The target is UPF0235 protein MK0273 from Methanopyrus kandleri.

Target sequence: MESPVKEHREGTLIRVRVNPDADTTDLKGVDEWRGVLEVDVAAPPVKGKANRELLEFLGRKLNTTCELVSGEKSREKLVLARDVSVDEVKERLGLR

Starting antibody Fv, numbered sequentially along each chain: VH: QVQLVQSGAEVKKPGASVKVSCKASGYSFTNDYMHWVRQAPGQGLEWMGYIEPEESDTNYHQNFKDRVTMTRDTSISTAYMELSRLRSDDTAVYYCARSDPTSWIGDGFEPWGQGTTVTVSS VL: DIVMSQSPSSLSASVGDRVTITCKSSQSLLNERFRISDLAWYQQKPGKSPKLLIYWASRRLSGVPDRFSGSGSGTDFTLTISSLQPEDFATYYCQQAYDDTTFGQGTKLEIK

Folding the sequences together gives this model.
């Protein structure tokens, strides 16, 4: 239905839904109805810990700097992956 | 390098029309919206409208919709803005500027063309 | 149209000063789906086209000096220059990119 990624002049925007306090940090897949990437995060949702774990995880997967655009206090977040294309993001995250 | 290069200055009489061109390079011309913004001497920025180049969809500000026509030629990556029935208060610098598609969120205009001065005088 | 009101219309400041310019919109610019405000700031020097500084209220465009910062959400927004440099005197505009974009009337920043 909807893609969780969109081209941006400075990289690729990624819509993410975070499940904090998970056993492991892991990419769970895409919710095509909502157009979000679902990610389990092995960190509590306090003092920005879950946000840092998410951004580090995506940064490693995408081999780039990832920044939080919105959703600091929300499970639904918008992330900017710098200097990578939509196609590179899809390839590295295994998306269609 | 993303660039927008506009046509040169024009001097017109009241009642005439002017057509300004804006040639894009350094990106896929049909992926993004092209906006037109004007600035009268000593005044602020006034948005005139946009064209989406792939489908040629236009959206004109109400103040201009009966006098402005925005078009494009995708084969040469060029957008055009034509303003008819010119008046002296149409004297301004006319800019083209690019934005991302508006389907998610608006992130402003970058880059801008260098501007085209249009002078309307008797 | 969404009306964008800037304050002040002009100001004079010295090199090294901290400068604050405000922008108010007649309605909320908060994008409910993405929870960001569709607000941009531009710098324009005499005889030049505008230059994008800040978008989404607070995100600096790549290459813009870090002394420029944006803040605010919804209807009230601020552009701050933390330590004014000679090259910063210019006119500054806010822009809403929420609905049929409109610009503030501008703020002219002059060096004393």
């Amino acid at each position: 239905m909807e893609s969780p990624v969109k081209e941006h002049r400075e990289g690729t925007l990624i819509r993410v839904r975070v499940n904090p306090d998970a056993d492991t940090t892991d990419l769970k897949g895409v919710d095509e109805w909502r157009g979000v990437l679902e990610v389990d995060v092995a960190a509590p949702p306090v003092k920005g810990k879950a946000n840092r774990e998410l951004l580090e995880f995506l940064g490693r997967k995408l081999n780039t700097t990832c920044e939080l655009v919105s959703g600091e206090k929300s499970r639904e977040k918008l992330v900017l992956a710098r200097d990578v294309s939509v196609d590179e993001v899809k390839e590295r995250l295994g998306l269609r | 390098q993303v660039q927008l290069v506009q046509s040169g200055a024009e001097v017109k009489k009241p009642g005439a029309s002017v057509k300004v061109s804006c040639k894009a390079s350094g990106y896929s011309f049909t992926n993004d919206y092209m906006h037109w913004v004007r600035q009268a001497p000593g005044q602020g920025l006034e948005w005139m409208g946009y064209i989406e180049p792939e489908e040629s969809d236009t959206n004109y500000h109400q103040n201009f919709k009966d006098r402005v026509t925005m078009t494009r030629d995708t084969s040469i990556s060029t957008a055009y803005m034509e303003l008819s029935r010119l008046r002296s208060d149409d004297t301004a610098v006319y800019y083209c500027a690019r934005s991302d598609p508006t389907s998610w969120i608006g992130d402003g205009f970058e880059p801008w063309g260098q501007g085209t001065t249009v002078t309307v005088s008797s | 149209d969404i009306v964008m009101s800037q304050s002040p219309s002009s100001l004079s400041a010295s090199v090294g000063d901290r400068v604050t310019i405000t922008c108010k919109s007649s309605q909320s610019l908060l994008n409910e789906r993405f929870r960001i405000s569709d607000l941009a700031w531009y710098q324009q020097k005499p005889g030049k086209s505008p230059k994008l500084l800040i978008y989404w209220a607070s995100r600096r465009l790549s290459g813009v000096p870090d002394r420029f910062s944006g803040s605010g959400s919804g209807t009230d927004f601020t552009l701050t220059i933390s330590s004014l440099q000679p090259e910063d005197f210019a006119t500054y505009y806010c822009q809403q990119a929420y609905d049929d974009t409109t610009f503030g009337q501008g703020t002219k920043l002059e060096i004393k």

All structures and binding changes here are computational predictions, not measurements.

Problem 1. Does VH T102P+S103Y with VL S58K+L61D make the antibody stick better to the target?

Solution. Yes, predicted binding improves slightly, and this variant becomes the best design so far. The starting design cannot be placed reliably on the target, whereas this one can, with VL Asp61 in CDR-L2 forming a salt bridge to target Arg9. VH Pro102 and Tyr103 in CDR-H3 and VL Lys58 make no lasting contact. The charge pair may help, but so may changes in loop shape.

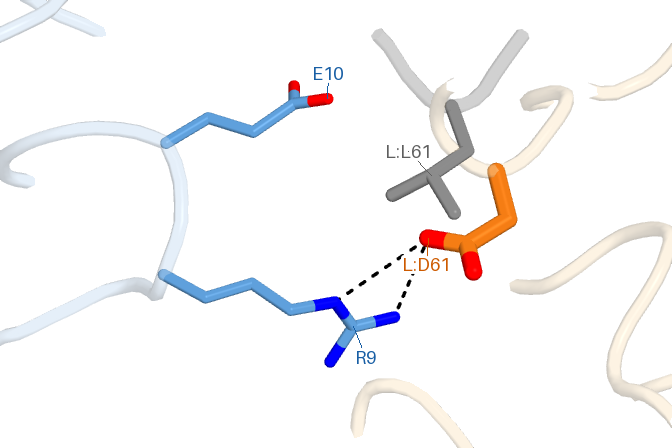
VL L61D is shown with the old side chain gray, the new one orange, and target Arg9 and Glu10 blue. Each close-up shows one of several predicted models, with close polar atoms joined by dashes; the text counts only contacts that most of the models share.

Problem 2. What is VH W104L likely to do to binding?

Solution. It is predicted to diminish it, so tryptophan stays. VH Trp104 in CDR-H3 lies against target Pro4, Val5, Lys6 and Leu13, and with leucine the binding position becomes uncertain. Leucine is also hydrophobic, but probably too small to cover this patch.

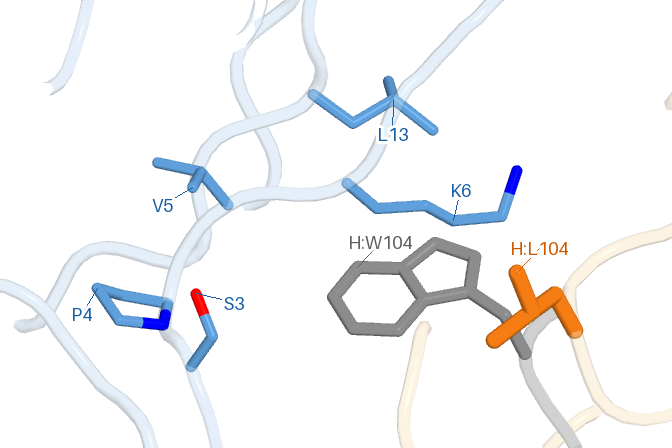
VH W104L is shown with target Pro4, Val5, Lys6 and Leu13.

Problem 3. Can you tell whether VL R35Y affects binding?

Solution. It doesn't appear to in the model, and the edit is not kept. VL Arg35 in CDR-L1 rests against target Ser74, while tyrosine finds no steady partner. Elsewhere, VH Trp104 reaches target Leu78 and VL Arg33 loses its salt bridge to target Glu2, changes that may offset each other.

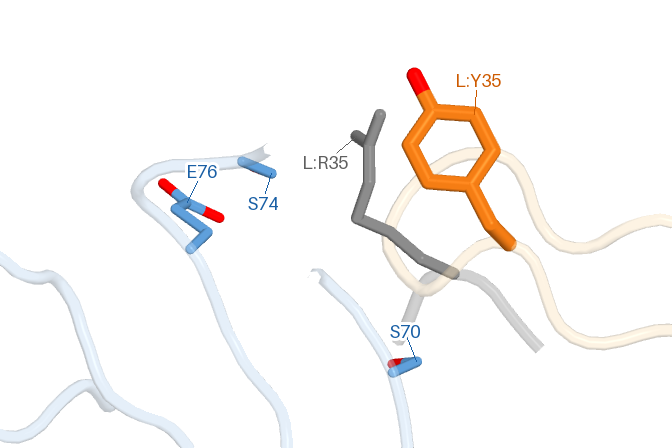
VL R35Y is shown with target Ser70, Ser74 and Glu76.

Problem 4. In your view, does VH E110D strengthen binding?

Solution. No, predicted binding stays roughly where it was, and glutamate remains. VH Glu110 in CDR-H3 only grazes target Arg9, whereas aspartate forms a salt bridge with it. However, VL Arg33 loses contact with target Glu2 and Arg15, which may cancel the gain.

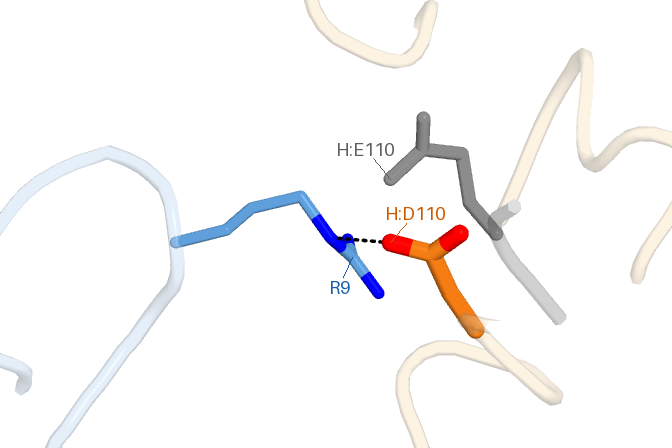
VH E110D is shown with target Arg9.

Problem 5. What is the likely effect of VH D107S?

Solution. It is predicted to enhance binding, and the edit is carried forward. VH Asp107 in CDR-H3 has a salt bridge to target Arg9. Serine trades this for a side-chain hydrogen bond and keeps the backbone hydrogen bond, while VH Trp104 gains contact with target Leu78. A small neutral residue may let the loop seat better.

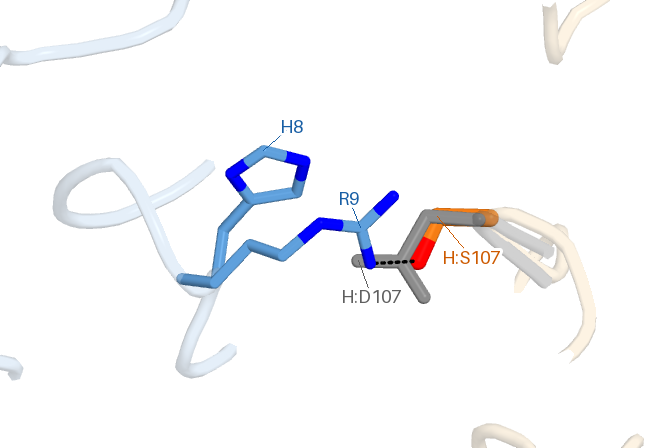
VH D107S is shown with target His8 and Arg9.

Problem 6. Does VH E110D with VL F34Y affect binding?

Solution. It seems to: computed binding weakens greatly, and neither edit is kept. VH Asp110 again pairs with target Arg9. In CDR-L1, VL Phe34 lies against target Arg15 and Leu78, while tyrosine hydrogen-bonds to Arg15 and touches Lys77 and Leu78. Losses elsewhere may outweigh these additions: VH Ser107 gives up a hydrogen bond to target Arg9, and VL Arg33 exchanges target Glu2 and Arg15 for Glu76.

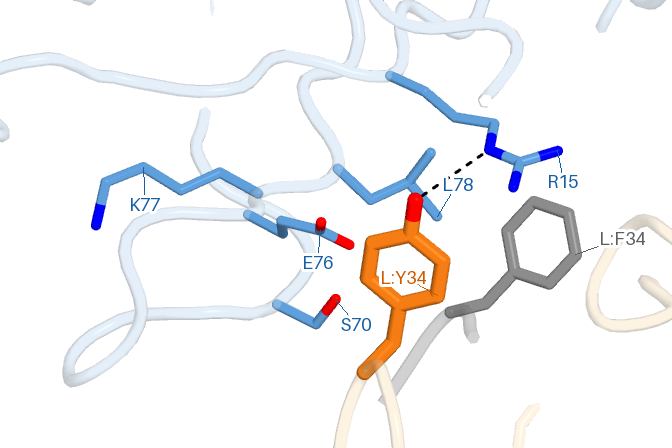
VL F34Y is shown with target Arg15, Glu76, Lys77 and Leu78.

Problem 7. Does VL F34Y alone make the antibody hold on better?

Solution. No, it makes predicted binding worse and is dropped. Tyrosine keeps the phenylalanine's contacts and adds target Lys77, but VH Trp104 loses target Leu78, VH Ser107 a hydrogen bond to target Arg9, and VL Arg33 its bridge to target Glu2. Accommodating the hydroxyl may disturb the wider interface.

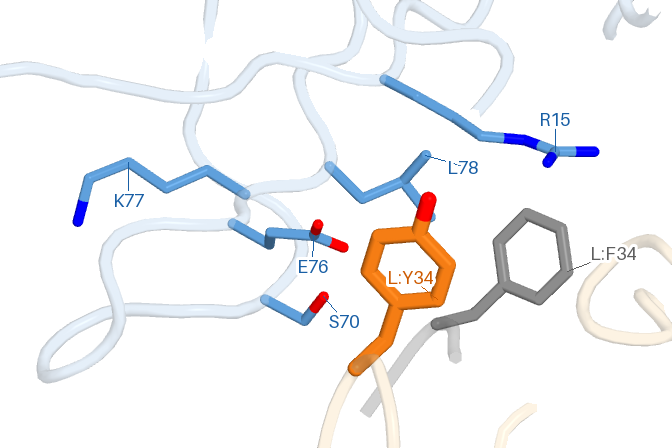
VL F34Y is shown with target Arg15, Ser70, Lys77 and Leu78.

Problem 8. What is VL F34H+D61L likely to do?

Solution. It is expected to enhance binding, and this variant becomes the best design so far. VL His34 keeps the ring contacts with target Arg15 and Leu78 and the backbone bond to Ser70, adding a hydrogen bond to Arg15. VL Leu61 gives up the salt bridge to target Arg9. A compact polar ring plausibly suits this site, though the two edits' effects cannot be separated.

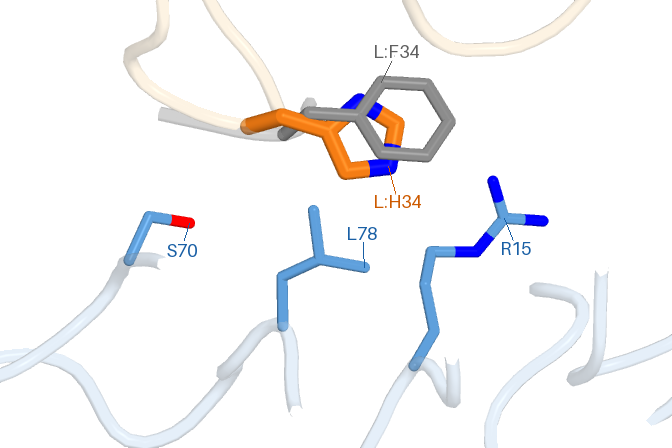
VL F34H is shown with target Arg15, Ser70 and Leu78.

Problem 9. Does binding change with VH E110D and VL R33E+R59I+L61E?

Solution. It seems to: modelled binding weakens sharply, and the variant is discarded. VL Arg33 in CDR-L1 forms salt bridges with target Glu2 and Glu76, as VL Arg59 in CDR-L2 does with target Glu10 and Glu67. All are lost, along with the bridge from VH Glu110 to target Arg9. VL Glu33 and Glu61 pair with target Arg15 and Arg9 respectively, apparently without making up the difference.

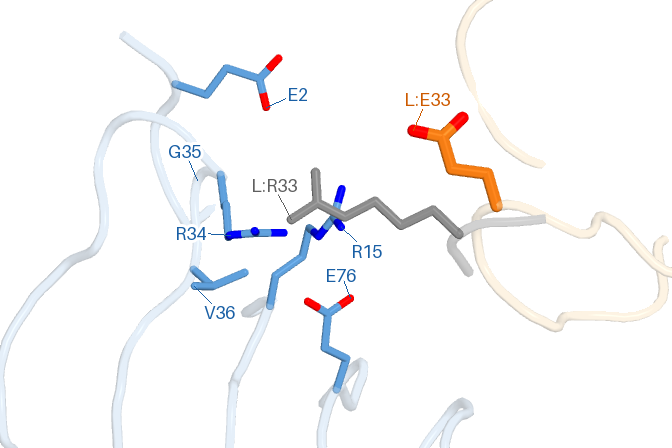
VL R33E is shown with target Glu2, Arg15, Arg34 and Glu76.

Problem 10. Would VL H34Y+R35K give a tighter complex?

Solution. No, predicted binding is far worse, and both edits are dropped. VL His34 engages target Arg15, Ser70 and Leu78, while VL Arg35 only brushes target Ser74. The variant has no reliable placement to inspect. Tyrosine is a reasonable suspect given its earlier cost, but lysine may contribute.

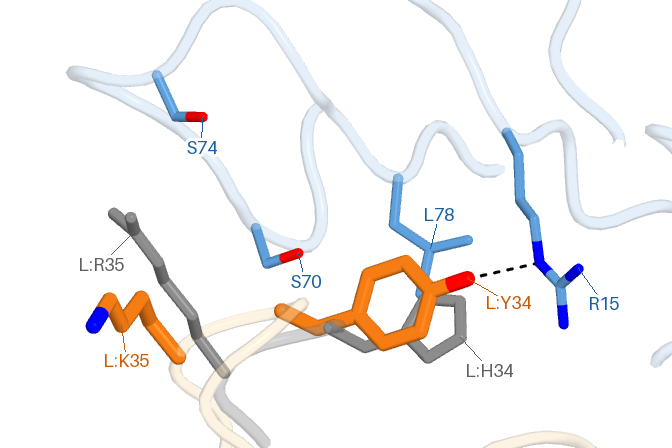
VL H34Y+R35K is shown with target Arg15, Ser70, Ser74 and Leu78.

Problem 11. What should we expect from VL R33E+R59I?

Solution. Predicted binding is greatly diminished, so both arginines stay. Their salt bridges give way to a backbone hydrogen bond from VL Glu33 to target Arg15 and a nonpolar contact from VL Ile59 to target Val69. The antibody also shifts, and VH Pro101 loses target Lys6. One or both arginines probably help hold it in position.

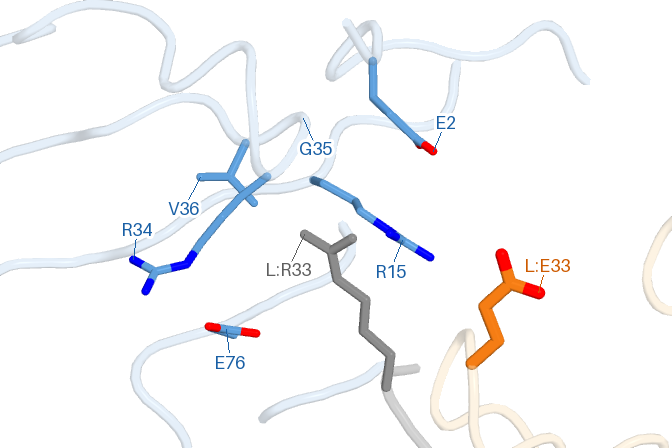
VL R33E is shown with target Glu2, Arg15 and Glu76.

Problem 12. Does VH Y103F+W104G with VL R33E+R35K affect binding?

Solution. It appears to: computed binding is much weaker, and nothing is kept. VH Gly104 leaves the tryptophan's patch, and in a shifted complex VH Phe103 covers it instead, without the backbone bond that tyrosine makes to target Lys6. VL Glu33 pairs with target Arg15 in place of the glutamates, and VL Lys35 has no steady partner. Refilling the patch seems insufficient to offset the losses.

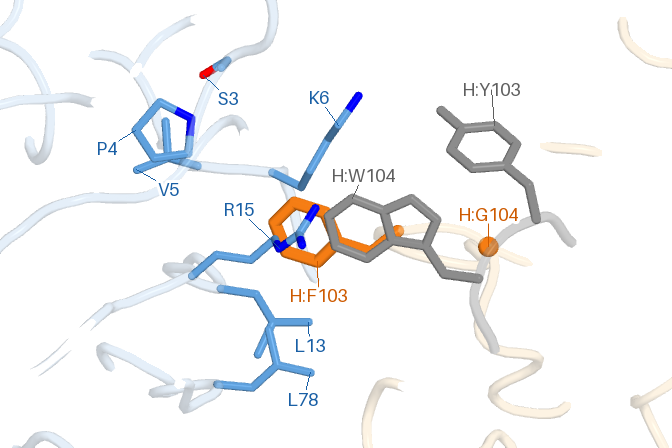
VH Y103F+W104G is shown with target Pro4, Val5, Lys6 and Leu13, the old binder overlaid on the new pose.

Problem 13. Does VH D32N with VL R33N make the antibody stick better?

Solution. No, predicted binding is far worse, and the variant is set aside. VH Asp32 in CDR-H1 sits near target Glu7, so neutralizing it could ease repulsion. But asparagine lacks the charge and reach with which VL Arg33 engages target Glu2 and Glu76. That is the likelier cause, though the new complex is too uncertain to confirm it.

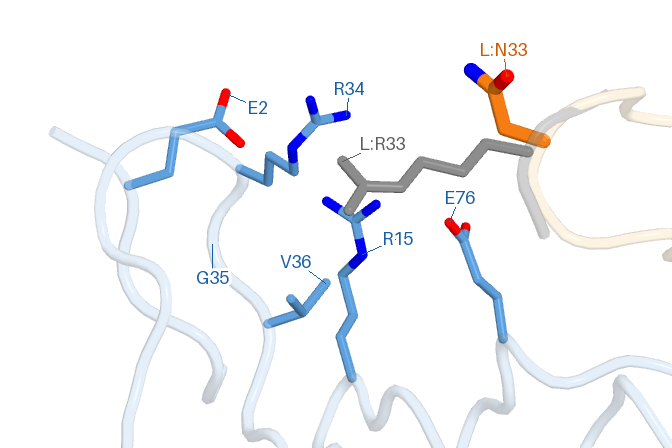
VL R33N is shown with target Glu2, Arg15, Arg34 and Glu76.

Problem 14. What is VL R33E+R59T likely to do to binding?

Solution. It is predicted to diminish it greatly and is not adopted. No dependable binding position emerges. Polar threonine, like isoleucine before it, cannot supply the charge that VL Arg59 offers target Glu10 and Glu67, while VL Glu33 would bring negative charge toward target Glu2 and Glu76.

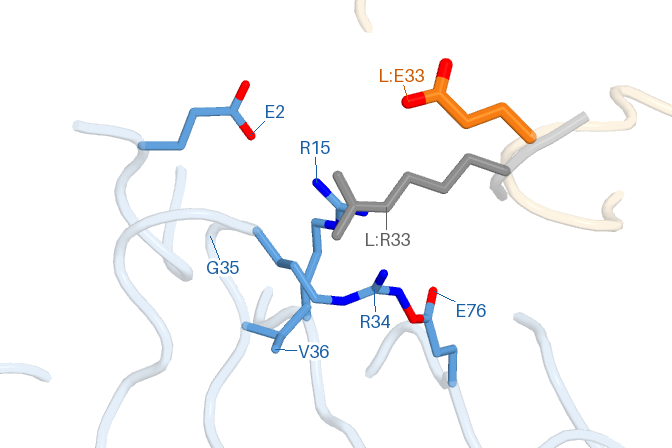
VL R33E is shown near target Glu2, Arg15 and Glu76.

Problem 15. Is binding affected by VH I105Q with VL R35T+Y55D+S62E?

Solution. It seems so: modelled binding falls steeply, and the edits are dropped. The framework residue VL Tyr55 lies against target His8 and hydrogen-bonds to it and Glu10. VH Ile105 makes a backbone bond to target Lys6, while VL Arg35 and Ser62 skim target Ser74 and Glu10. The variant cannot be placed reliably. Losing the ring and adding acids near target Glu10 are both plausible causes.

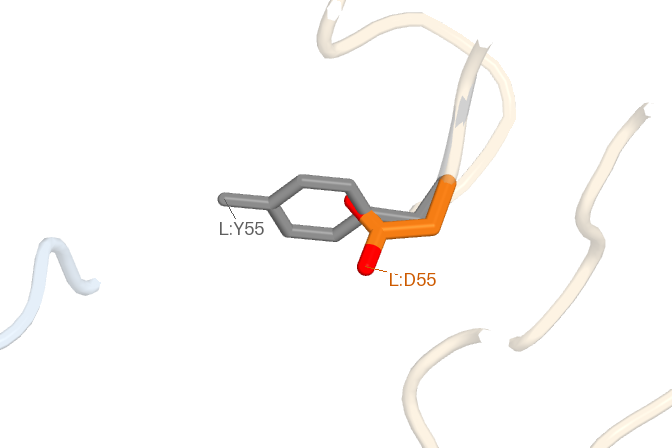
VL Y55D is shown with the old binder overlaid on the new pose and no target residue close enough to draw.

Problem 16. Does VH P101G+Y103F with VL H34F+R35K improve binding?

Solution. No, predicted binding is much worse, and the best design so far stands. VH Pro101, Tyr103 and Ile105 make backbone hydrogen bonds to target Lys6, and these all disappear. VL Phe34 lacks histidine's hydrogen bond to target Arg15, and VL Lys35 makes only glancing contact. Flexible glycine may loosen CDR-H3, but no edit is isolated here.

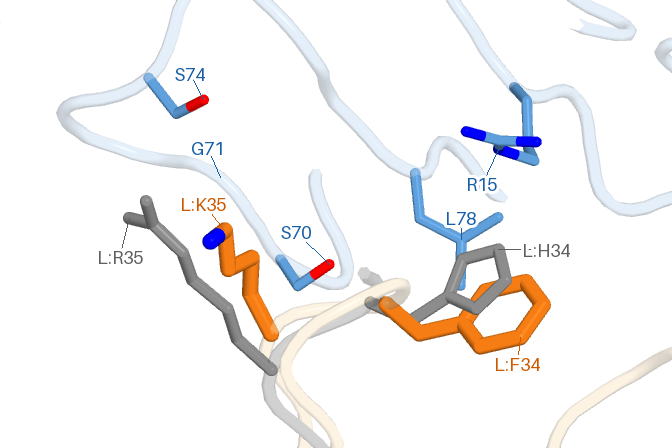
VL H34F+R35K is shown with target Arg15, Ser70, Ser74 and Leu78.

Problem 17. What is the likely effect of VL S37N+L61D?

Solution. It is predicted to enhance binding, and both edits are carried forward. VL Leu61 only grazes target Arg9, whereas aspartate restores the salt bridge, despite lying near target Glu10. Neither serine nor asparagine at VL position 37 in CDR-L1 contacts the target steadily. The bridge may explain the gain, but an earlier variant improves while losing it, and asparagine could act indirectly.

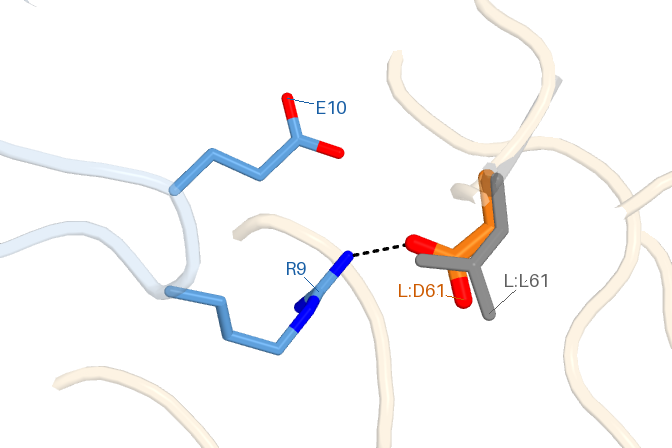
VL L61D is shown with target Arg9 and Glu10.

Problem 18. Can you tell whether VH S107E with VL W56V affects binding?

Solution. It seems to: computed binding weakens severely, and neither edit is kept. VH Ser107 hydrogen-bonds to target Arg9, and VL Trp56 in CDR-L2 covers target His8, Leu13 and Val69. The variant settles in no clear position. Valine is probably too small for that surface, and glutamate restores an acid where serine does better than aspartate.

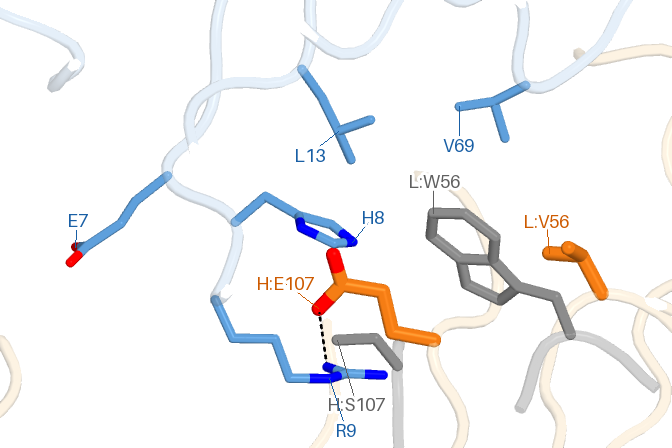
VH S107E and VL W56V are shown with target His8, Arg9, Leu13 and Val69.

Problem 19. In your view, does VL R33E alone make the antibody stick better?

Solution. No, predicted binding is far worse, so arginine stays. VL Arg33 pairs with target Glu2 and Glu76, lies against target Arg15 despite their like charges, and hydrogen-bonds to the backbone of target Arg34. Reversing its charge leaves no reliable complex, probably because attraction to the glutamates becomes repulsion. This edit could account for much of the loss in the earlier variants containing it.

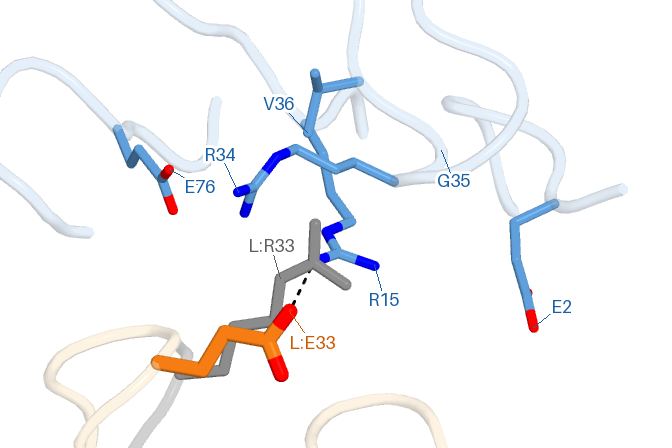
VL R33E is shown among target Glu2, Arg15, Arg34 and Glu76.

The best design overall is the variant from Problem 17, which differs from the start by VH T102P+S103Y+D107S and VL F34H+S37N+S58K+L61D. It is predicted to bind far better than the start, with moderate confidence in its modelled interface.

Final design: VH: QVQLVQSGAEVKKPGASVKVSCKASGYSFTNDYMHWVRQAPGQGLEWMGYIEPEESDTNYHQNFKDRVTMTRDTSISTAYMELSRLRSDDTAVYYCARSDPPYWIGSGFEPWGQGTTVTVSS VL: DIVMSQSPSSLSASVGDRVTITCKSSQSLLNERHRINDLAWYQQKPGKSPKLLIYWAKRRDSGVPDRFSGSGSGTDFTLTISSLQPEDFATYYCQQAYDDTTFGQGTKLEIK

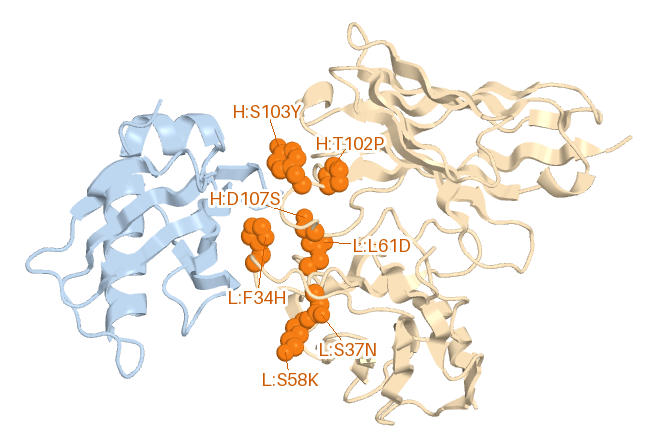
The final complex is shown with the target pale blue, the binder pale orange and the side chains that differ from the start as orange spheres.

Against this target, the predictions favor a large aromatic at VH 104, where tryptophan covers target Pro4, Val5, Lys6, Leu13, Arg15 and Leu78, in a CDR-H3 whose backbone hydrogen-bonds to target Lys6. They favor arginine at VL 33 for target Glu2 and Glu76, and a compact ring at VL 34, probably best as histidine, beside target Arg15. Around target Arg9, the preferred arrangement is a small neutral serine at VH 107 with acids at VH 110 and VL 61. VL Tyr55 and Trp56 against target His8, and VL Arg59 between target Glu10 and Glu67, also look worth keeping, although none is edited alone.

The predictions argue against shrinking VH Trp104, reversing the charge of VL Arg33 and placing tyrosine at VL 34. They also caution against judging an edit by a new salt bridge alone, since contacts lost elsewhere may matter as much.